Engineer: What is the target, and where is its site?

Analyst: It is an archaeal AAA+ ATPase domain-containing protein, or possibly one domain of it, and the site spans helices, strands and an adjoining loop. Structures and binding outcomes here are all computed, and nothing is measured.

Engineer: The target sequence is: MKIDRIKDIEFFNREKEKEQIVNILKFNPRLITFIYGPINSGKTSLIMNLIEDLPDDYVAFYVNLRGKFISDYNDFVQSLFEVDRESKNKKRKISEFTKGFLSSAGRYYGIPIAENLLEGVFKDNEPKNVFEYITEVMNEVKKNKKQPILIIDELQVIGDLKIDDYLIYKIFNFFIRLTKELHLCHVFALSSDSLFIEKVYGEAMLQERCKYLLVDEFDKQTTKEFLGKYGITESEGEVVWNHAGGKPGHLIEIISAKETGKGIESVAKETIENEKNTLLFMLAKNREKKGEIMKIFKKFKHEYEIKFDEDVNFEILKFLIKKNILFIDAIKKSIKTQSKTELISIREILKEMS

The starting design, a 90-residue minibinder, is: DRRRRFYRFFTRNAGRILRRLEYYGRFNPYFPLEYHLLRDHARMMRKYYRNDDFLERLYELLYYIYRLLRRYGFYRDAAIVRAMMRELLR

This is the structural model for those sequences.
Amino acid sequence: MKIDRIKDIEFFNREKEKEQIVNILKFNPRLITFIYGPINSGKTSLIMNLIEDLPDDYVAFYVNLRGKFISDYNDFVQSLFEVDRESKNKKRKISEFTKGFLSSAGRYYGIPIAENLLEGVFKDNEPKNVFEYITEVMNEVKKNKKQPILIIDELQVIGDLKIDDYLIYKIFNFFIRLTKELHLCHVFALSSDSLFIEKVYGEAMLQERCKYLLVDEFDKQTTKEFLGKYGITESEGEVVWNHAGGKPGHLIEIISAKETGKGIESVAKETIENEKNTLLFMLAKNREKKGEIMKIFKKFKHEYEIKFDEDVNFEILKFLIKKNILFIDAIKKSIKTQSKTELISIREILKEMS
Amino acid sequence: DRRRRFYRFFTRNAGRILRRLEYYGRFNPYFPLEYHLLRDHARMMRKYYRNDDFLERLYELLYYIYRLLRRYGFYRDAAIVRAMMRELLR
Repeated sequence: MKIDRIKDIEFFNREKEKEQIVNILKFNPRLITFIYGPINSGKTSLIMNLIEDLPDDYVAFYVNLRGKFISDYNDFVQSLFEVDRESKNKKRKISEFTKGFLSSAGRYYGIPIAENLLEGVFKDNEPKNVFEYITEVMNEVKKNKKQPILIIDELQVIGDLKIDDYLIYKIFNFFIRLTKELHLCHVFALSSDSLFIEKVYGEAMLQERCKYLLVDEFDKQTTKEFLGKYGITESEGEVVWNHAGGKPGHLIEIISAKETGKGIESVAKETIENEKNTLLFMLAKNREKKGEIMKIFKKFKHEYEIKFDEDVNFEILKFLIKKNILFIDAIKKSIKTQSKTELISIREILKEMS
Repeated sequence: DRRRRFYRFFTRNAGRILRRLEYYGRFNPYFPLEYHLLRDHARMMRKYYRNDDFLERLYELLYYIYRLLRRYGFYRDAAIVRAMMRELLR
């Protein structure tokens, strides 16, 4: 039997963010916690790393909506649940089923549901049946002297579903009930969609019911420390930072390329060139918007971050955010590029067009 | 029908990839999500194998899984995923 070799790149850093989450978990559930940040900033890796280390008196239920295909209500319901098909010959109440799975693990991908219980959550295509099931599961977890945690990754996907324009607001009401009203279950919602977070921050029903935790790309010092763990020298790390920045996904690619013998500077410069070409293609496909896009890009010629309330064409801003070029931080009232990679690429385009 | 051809090719090979991703997840607790996503798509293939939006989402997932398998040295399984991607584009 041949054993395939596994090369692991370990989770790195984020002690400050982990401490903030642990501090929330120490108290009774009271607030919905939104964990937000640029795409590929490591939000999911952070929460998964934290779940691995949770004490035995916590039970985490992790639902990831990224990449799921949801075309109808049945797809939506199935996206939340992990069906236990091994129990199809057993008819159990929610409490009996929950007691059964609590003894085996403290972490679950999806919310477990016995196959015989599925009909109840699908009944009449009403979200209240889903919410009632989940509430009963969480109550049973509490009865067994454990603290439930519900984590929804890429929550904004629910807001984009055409199956029910108001489903996202029903979800917000449910989260408020789990936290502020019942103090039953910690709720964490992750999103890389900064327009969604801007909408959430301005939502009246959520006022004073939420906490917001930013997970941004690595700063320069953290980037160089991370790369150093994998044999990238101080001078090589400086080159990586100046040409690619600190986005963890890009740094992992650079580490992998070094292991295959590629030059670090070459890989870092390819990263910028690829992003620049993506931007140039976007400009070519959107010629009518090009003038307004370039006005916004010029604001980043000498700035890393601009104020949200500047005279900025908001429709063009939304377009750039949807393209993952810009990032709006509603909490700080600022606009920045998605990462240093986009900033560098924008500045190179400005030099070439001037 | 290229959609039916892809459906059969995917169905024959997906189980091996799923077993690899499940096994991989036991050694790397930070990356178990690709198993669940591929499994969900595999379960939905009968309903959606002719749906272009579904297949586009599946292609994106297969590309990510391909890169993951190569990163961790599972080159045979990565080649199977690449073959799925090529078959989907034909």

How do they meet?

Analyst: The binder's second helix lies along the target's Y62, N64, Y109 and G67–F69 loop, with salt bridges to K68, D72, D75 and E82. Its third helix reaches that loop, K7 and E253.

Engineer: Each trial mutates the template, the best design so far. Does N28M/R67A strengthen, weaken or preserve binding?

Analyst: Preserves it, by this estimate, so the template stays. Binder loop residue N28 grazes the target's D8, and methionine only brushes R5 and D8. Neither side chain at binder position 67 makes a lasting contact.

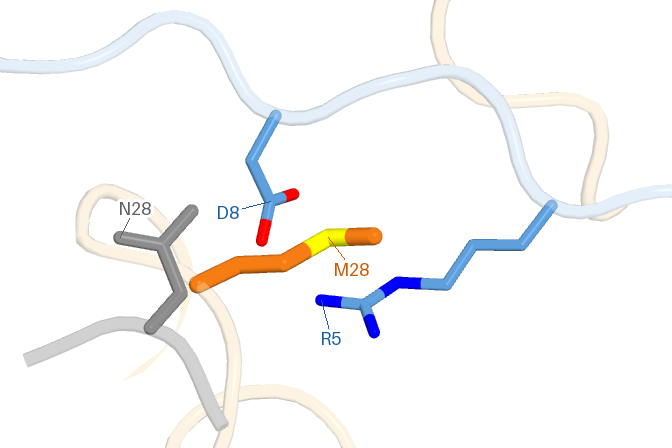
N28M beside target R5 and D8, with the old side chain gray, the new one orange and target residues blue. Throughout, dashed lines are the polar contacts of just the one model drawn; a bond that most other predictions lack is treated as absent in the text.

Engineer: Any binding penalty from L33I?

Analyst: None predicted, and no bonus either. Leucine, in the second helix, rests against the target's Y62, N64 and Y109, while isoleucine merely skims these and T44. The looser fit appears tolerated, but is not adopted.

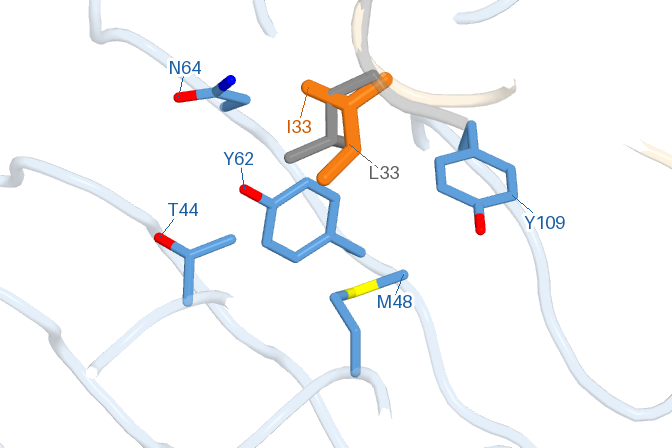
L33I with target T44, M48, Y62, N64 and Y109.

Engineer: Would swapping the template for Y30D/M44Q/R57D improve our hit?

Analyst: No, a predicted setback, with no reliable placement on the target. In the template, Y30 grazes the target's S45, M44 lies against F69, and R57 hydrogen-bonds to the K68 backbone. Glutamine is less hydrophobic and aspartate cannot donate that bond, but the blame could lie with any of the mutations.

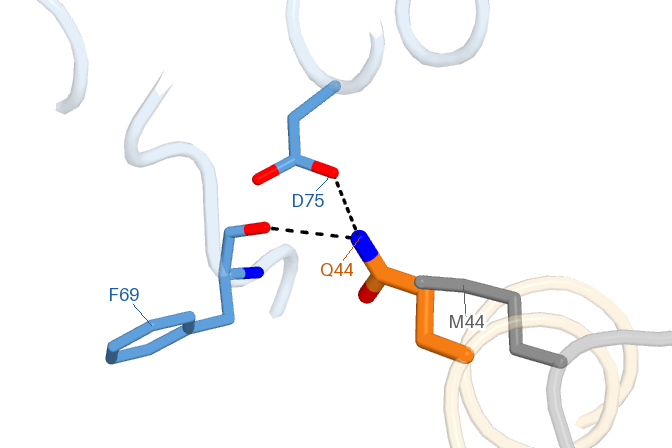
M44Q with target F69 and D75.

Engineer: Does binding get worse or better with M44V/D53N/F54W?

Analyst: Worse, the prediction says, and again the binding mode is uncertain. The binder's M44 and F54 press on the target's F69 from neighboring helices, with D53 at the fringe. Shortening one side chain and enlarging another may spoil that fit.

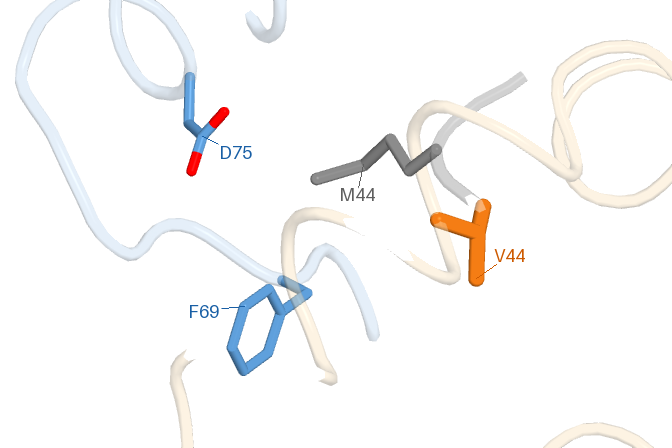
M44V, laid onto the template's pose, with target F69 and D75.

Engineer: Is Y30F a gain-of-affinity mutation?

Analyst: No, predicted affinity is about unchanged. Without the hydroxyl, the ring settles against the target's S45 instead of grazing it, to no evident benefit. The starting design remains the template.

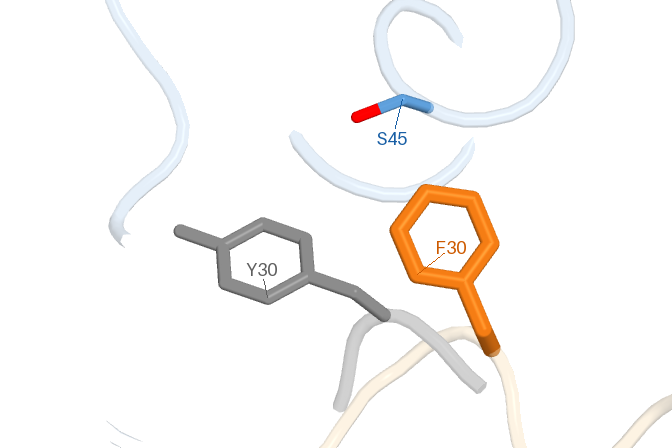
Y30F near target S45, with the old binder laid onto the new pose.

Engineer: What is your estimate for D40W?

Analyst: It strengthens predicted binding greatly and becomes the template. Aspartate, midway along the second helix, forms a salt bridge with the target's K68. Tryptophan instead spreads over K68, F69, D75, Q78 and S79 and hydrogen-bonds to the F69 backbone. Burying that broad ring probably outweighs losing the ion pair, along with the binder's L33 contact on Y62 and M44 contact on F69.

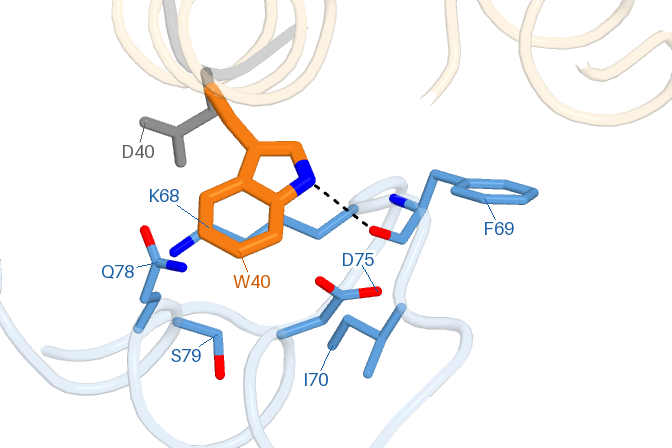
D40W with target K68, F69, I70, D75, Q78 and S79.

Engineer: Is there a penalty for P32K/F74L?

Analyst: None; it's a large predicted bonus, and both mutations carry forward. Binder P32 has no stable contact, whereas lysine lies against the target's Y109. Removing proline may also steady the second helix. Binder loop position 74 is by now out of regular contact with either side chain, but the credit cannot be divided.

Elsewhere, the binder's Y30 gains a hydrogen bond to S45, L33 meets M48, and E34 pairs with R66. Its W40 loses the backbone bond, L37 leaves G67, and Y48 stops packing against S71.

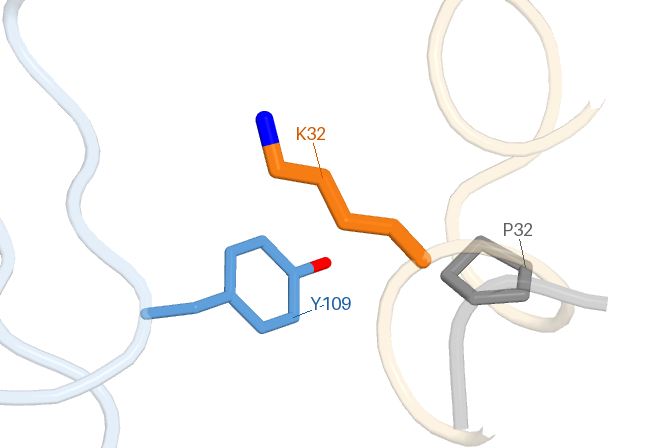
P32K with target Y109.

Engineer: Would P29W/M44Y improve on that template?

Analyst: No, it's a computed step back. Binder P29 skims the target's M48, E52 and Y109, while tryptophan sits against M48. Position 44 rests on the target's Q78 as either methionine or tyrosine. Binder Y30 loses its packing against S45, so the added bulk may disturb its neighbors, though the contacts give no clear explanation.

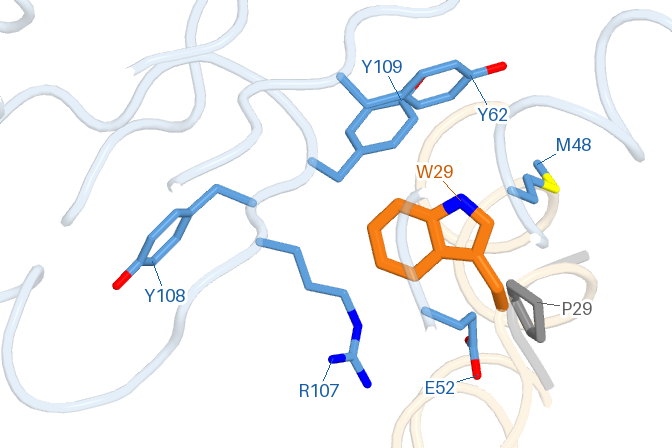
P29W with target M48, E52, Y62, R107, Y108 and Y109.

Engineer: Worse or better with E34N/Y48R/Y72K?

Analyst: Far worse, most likely, with no dependable pose predicted. In the template, E34 pairs with the target's R66. Y48 covers F69 and D75 and hydrogen-bonds to S71 and D75, while Y72 lies on I6, K7 and D8, bonding to D8. An acid and both rings go together, so their separate costs are unknown.

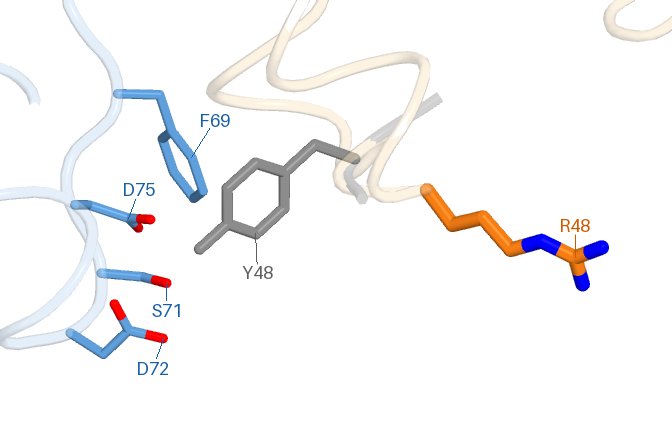
Y48R, laid onto the template's pose, with target F69, S71, D72 and D75.

Engineer: Does Y24K/K32A gain affinity?

Analyst: No, it reduces predicted affinity. Y24, in the binder's first helix, leans on the target's I6, and lysine gives up that hydrophobic contact. Alanine at 32 still touches Y109, though with less surface to offer. Either mutation could be responsible.

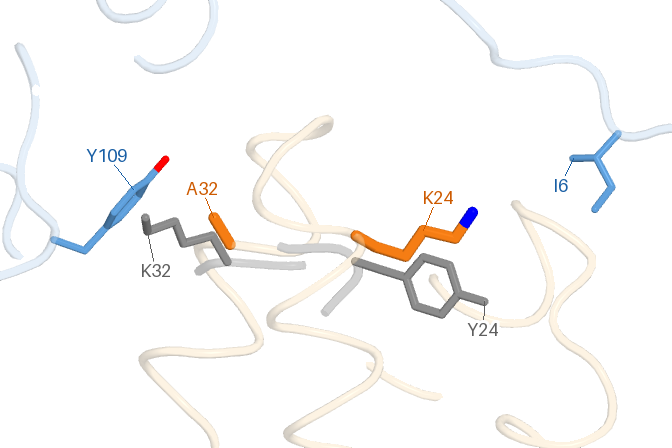
Y24K/K32A with target I6 and Y109.

Engineer: Does P29Y/L33I/R71M strengthen, weaken or preserve binding?

Analyst: Strengthens, by this estimate, giving a new template. Where proline only skims the target, Y29 packs against S45, M48 and N49 and hydrogen-bonds to S45 and N49. Binder residue 33 moves from M48 and N64 to Y62, and M71 nestles against I252, which arginine only grazes. Binder Y30 loses its packing on S45. Tyrosine's combination of ring and hydroxyl plausibly suits this partly polar patch, but its contribution is not isolated.

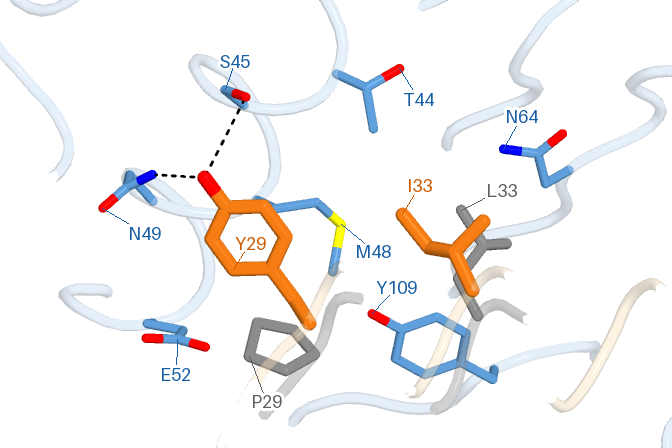
P29Y/L33I with target T44, S45, M48, N49, E52, N64 and Y109.

Engineer: Any penalty from R43K/M71R?

Analyst: Neither penalty nor bonus is expected, so the template stands. Binder R43 sits near the target's like-charged R85, whereas lysine touches and hydrogen-bonds to Q78. The restored R71 lies against I252 as methionine does, suggesting that either long side chain serves.

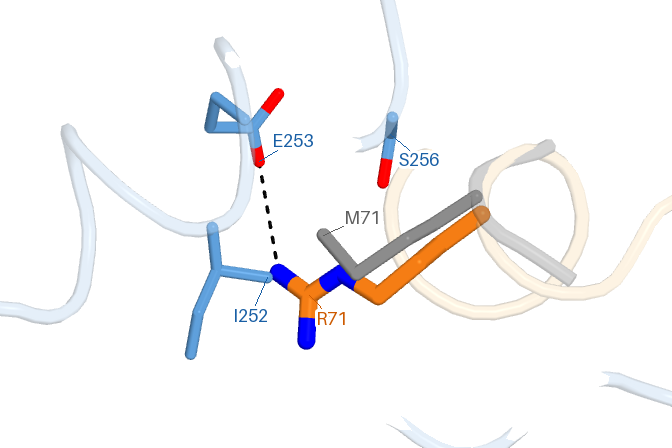
M71R with target I252, E253 and S256.

Engineer: Would swapping in E34K improve our hit?

Analyst: No, a large predicted setback. Glutamate forms a salt bridge with the target's R66, while lysine finds no lasting partner. The binder shifts, its Y29 leaving N49 and its I33 leaving Y62. Reversing the charge probably replaces an anchoring attraction with repulsion.

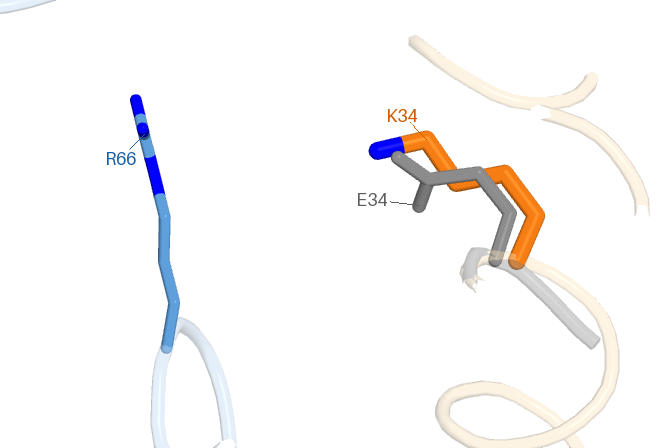
E34K with target R66.

Engineer: Which design is best overall?

Analyst: The one carrying P29Y/P32K/L33I/D40W/R71M/F74L, with a confidently modelled interface and far better predicted binding than the start. Its sequence is: DRRRRFYRFFTRNAGRILRRLEYYGRFNYYFKIEYHLLRWHARMMRKYYRNDDFLERLYELLYYIYRLLRMYGLYRDAAIVRAMMRELLR

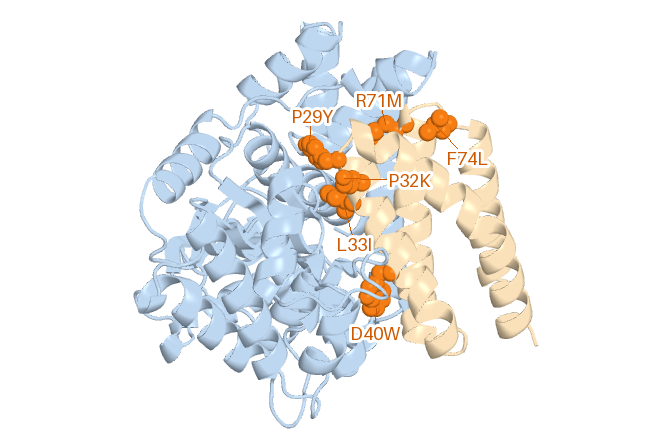
The final complex, with the target pale blue, the binder pale orange and side chains that differ from the start as orange spheres.

Engineer: What does this target want from a binder?

Analyst: The predictions most clearly favor tryptophan at binder position 40, finally against the target's K68, F69 and I70, and an acid at 34 facing R66. Evidence from combined mutations supports tyrosine at 29 by S45 and N49, and lysine at 32 on Y109. It also favors keeping the binder's Y48, F54 and R57 around the target's F69 loop, and Y24 and Y72 by its N-terminal helix. Binder positions 30, 33, 43 and 71 appear to tolerate the similar side chains tried.

The predictions argue against a positive charge at 34 and against trading interface aromatics for charged residues. Replacing binder M44 also warrants caution: every variant doing so fares worse, though always alongside other mutations.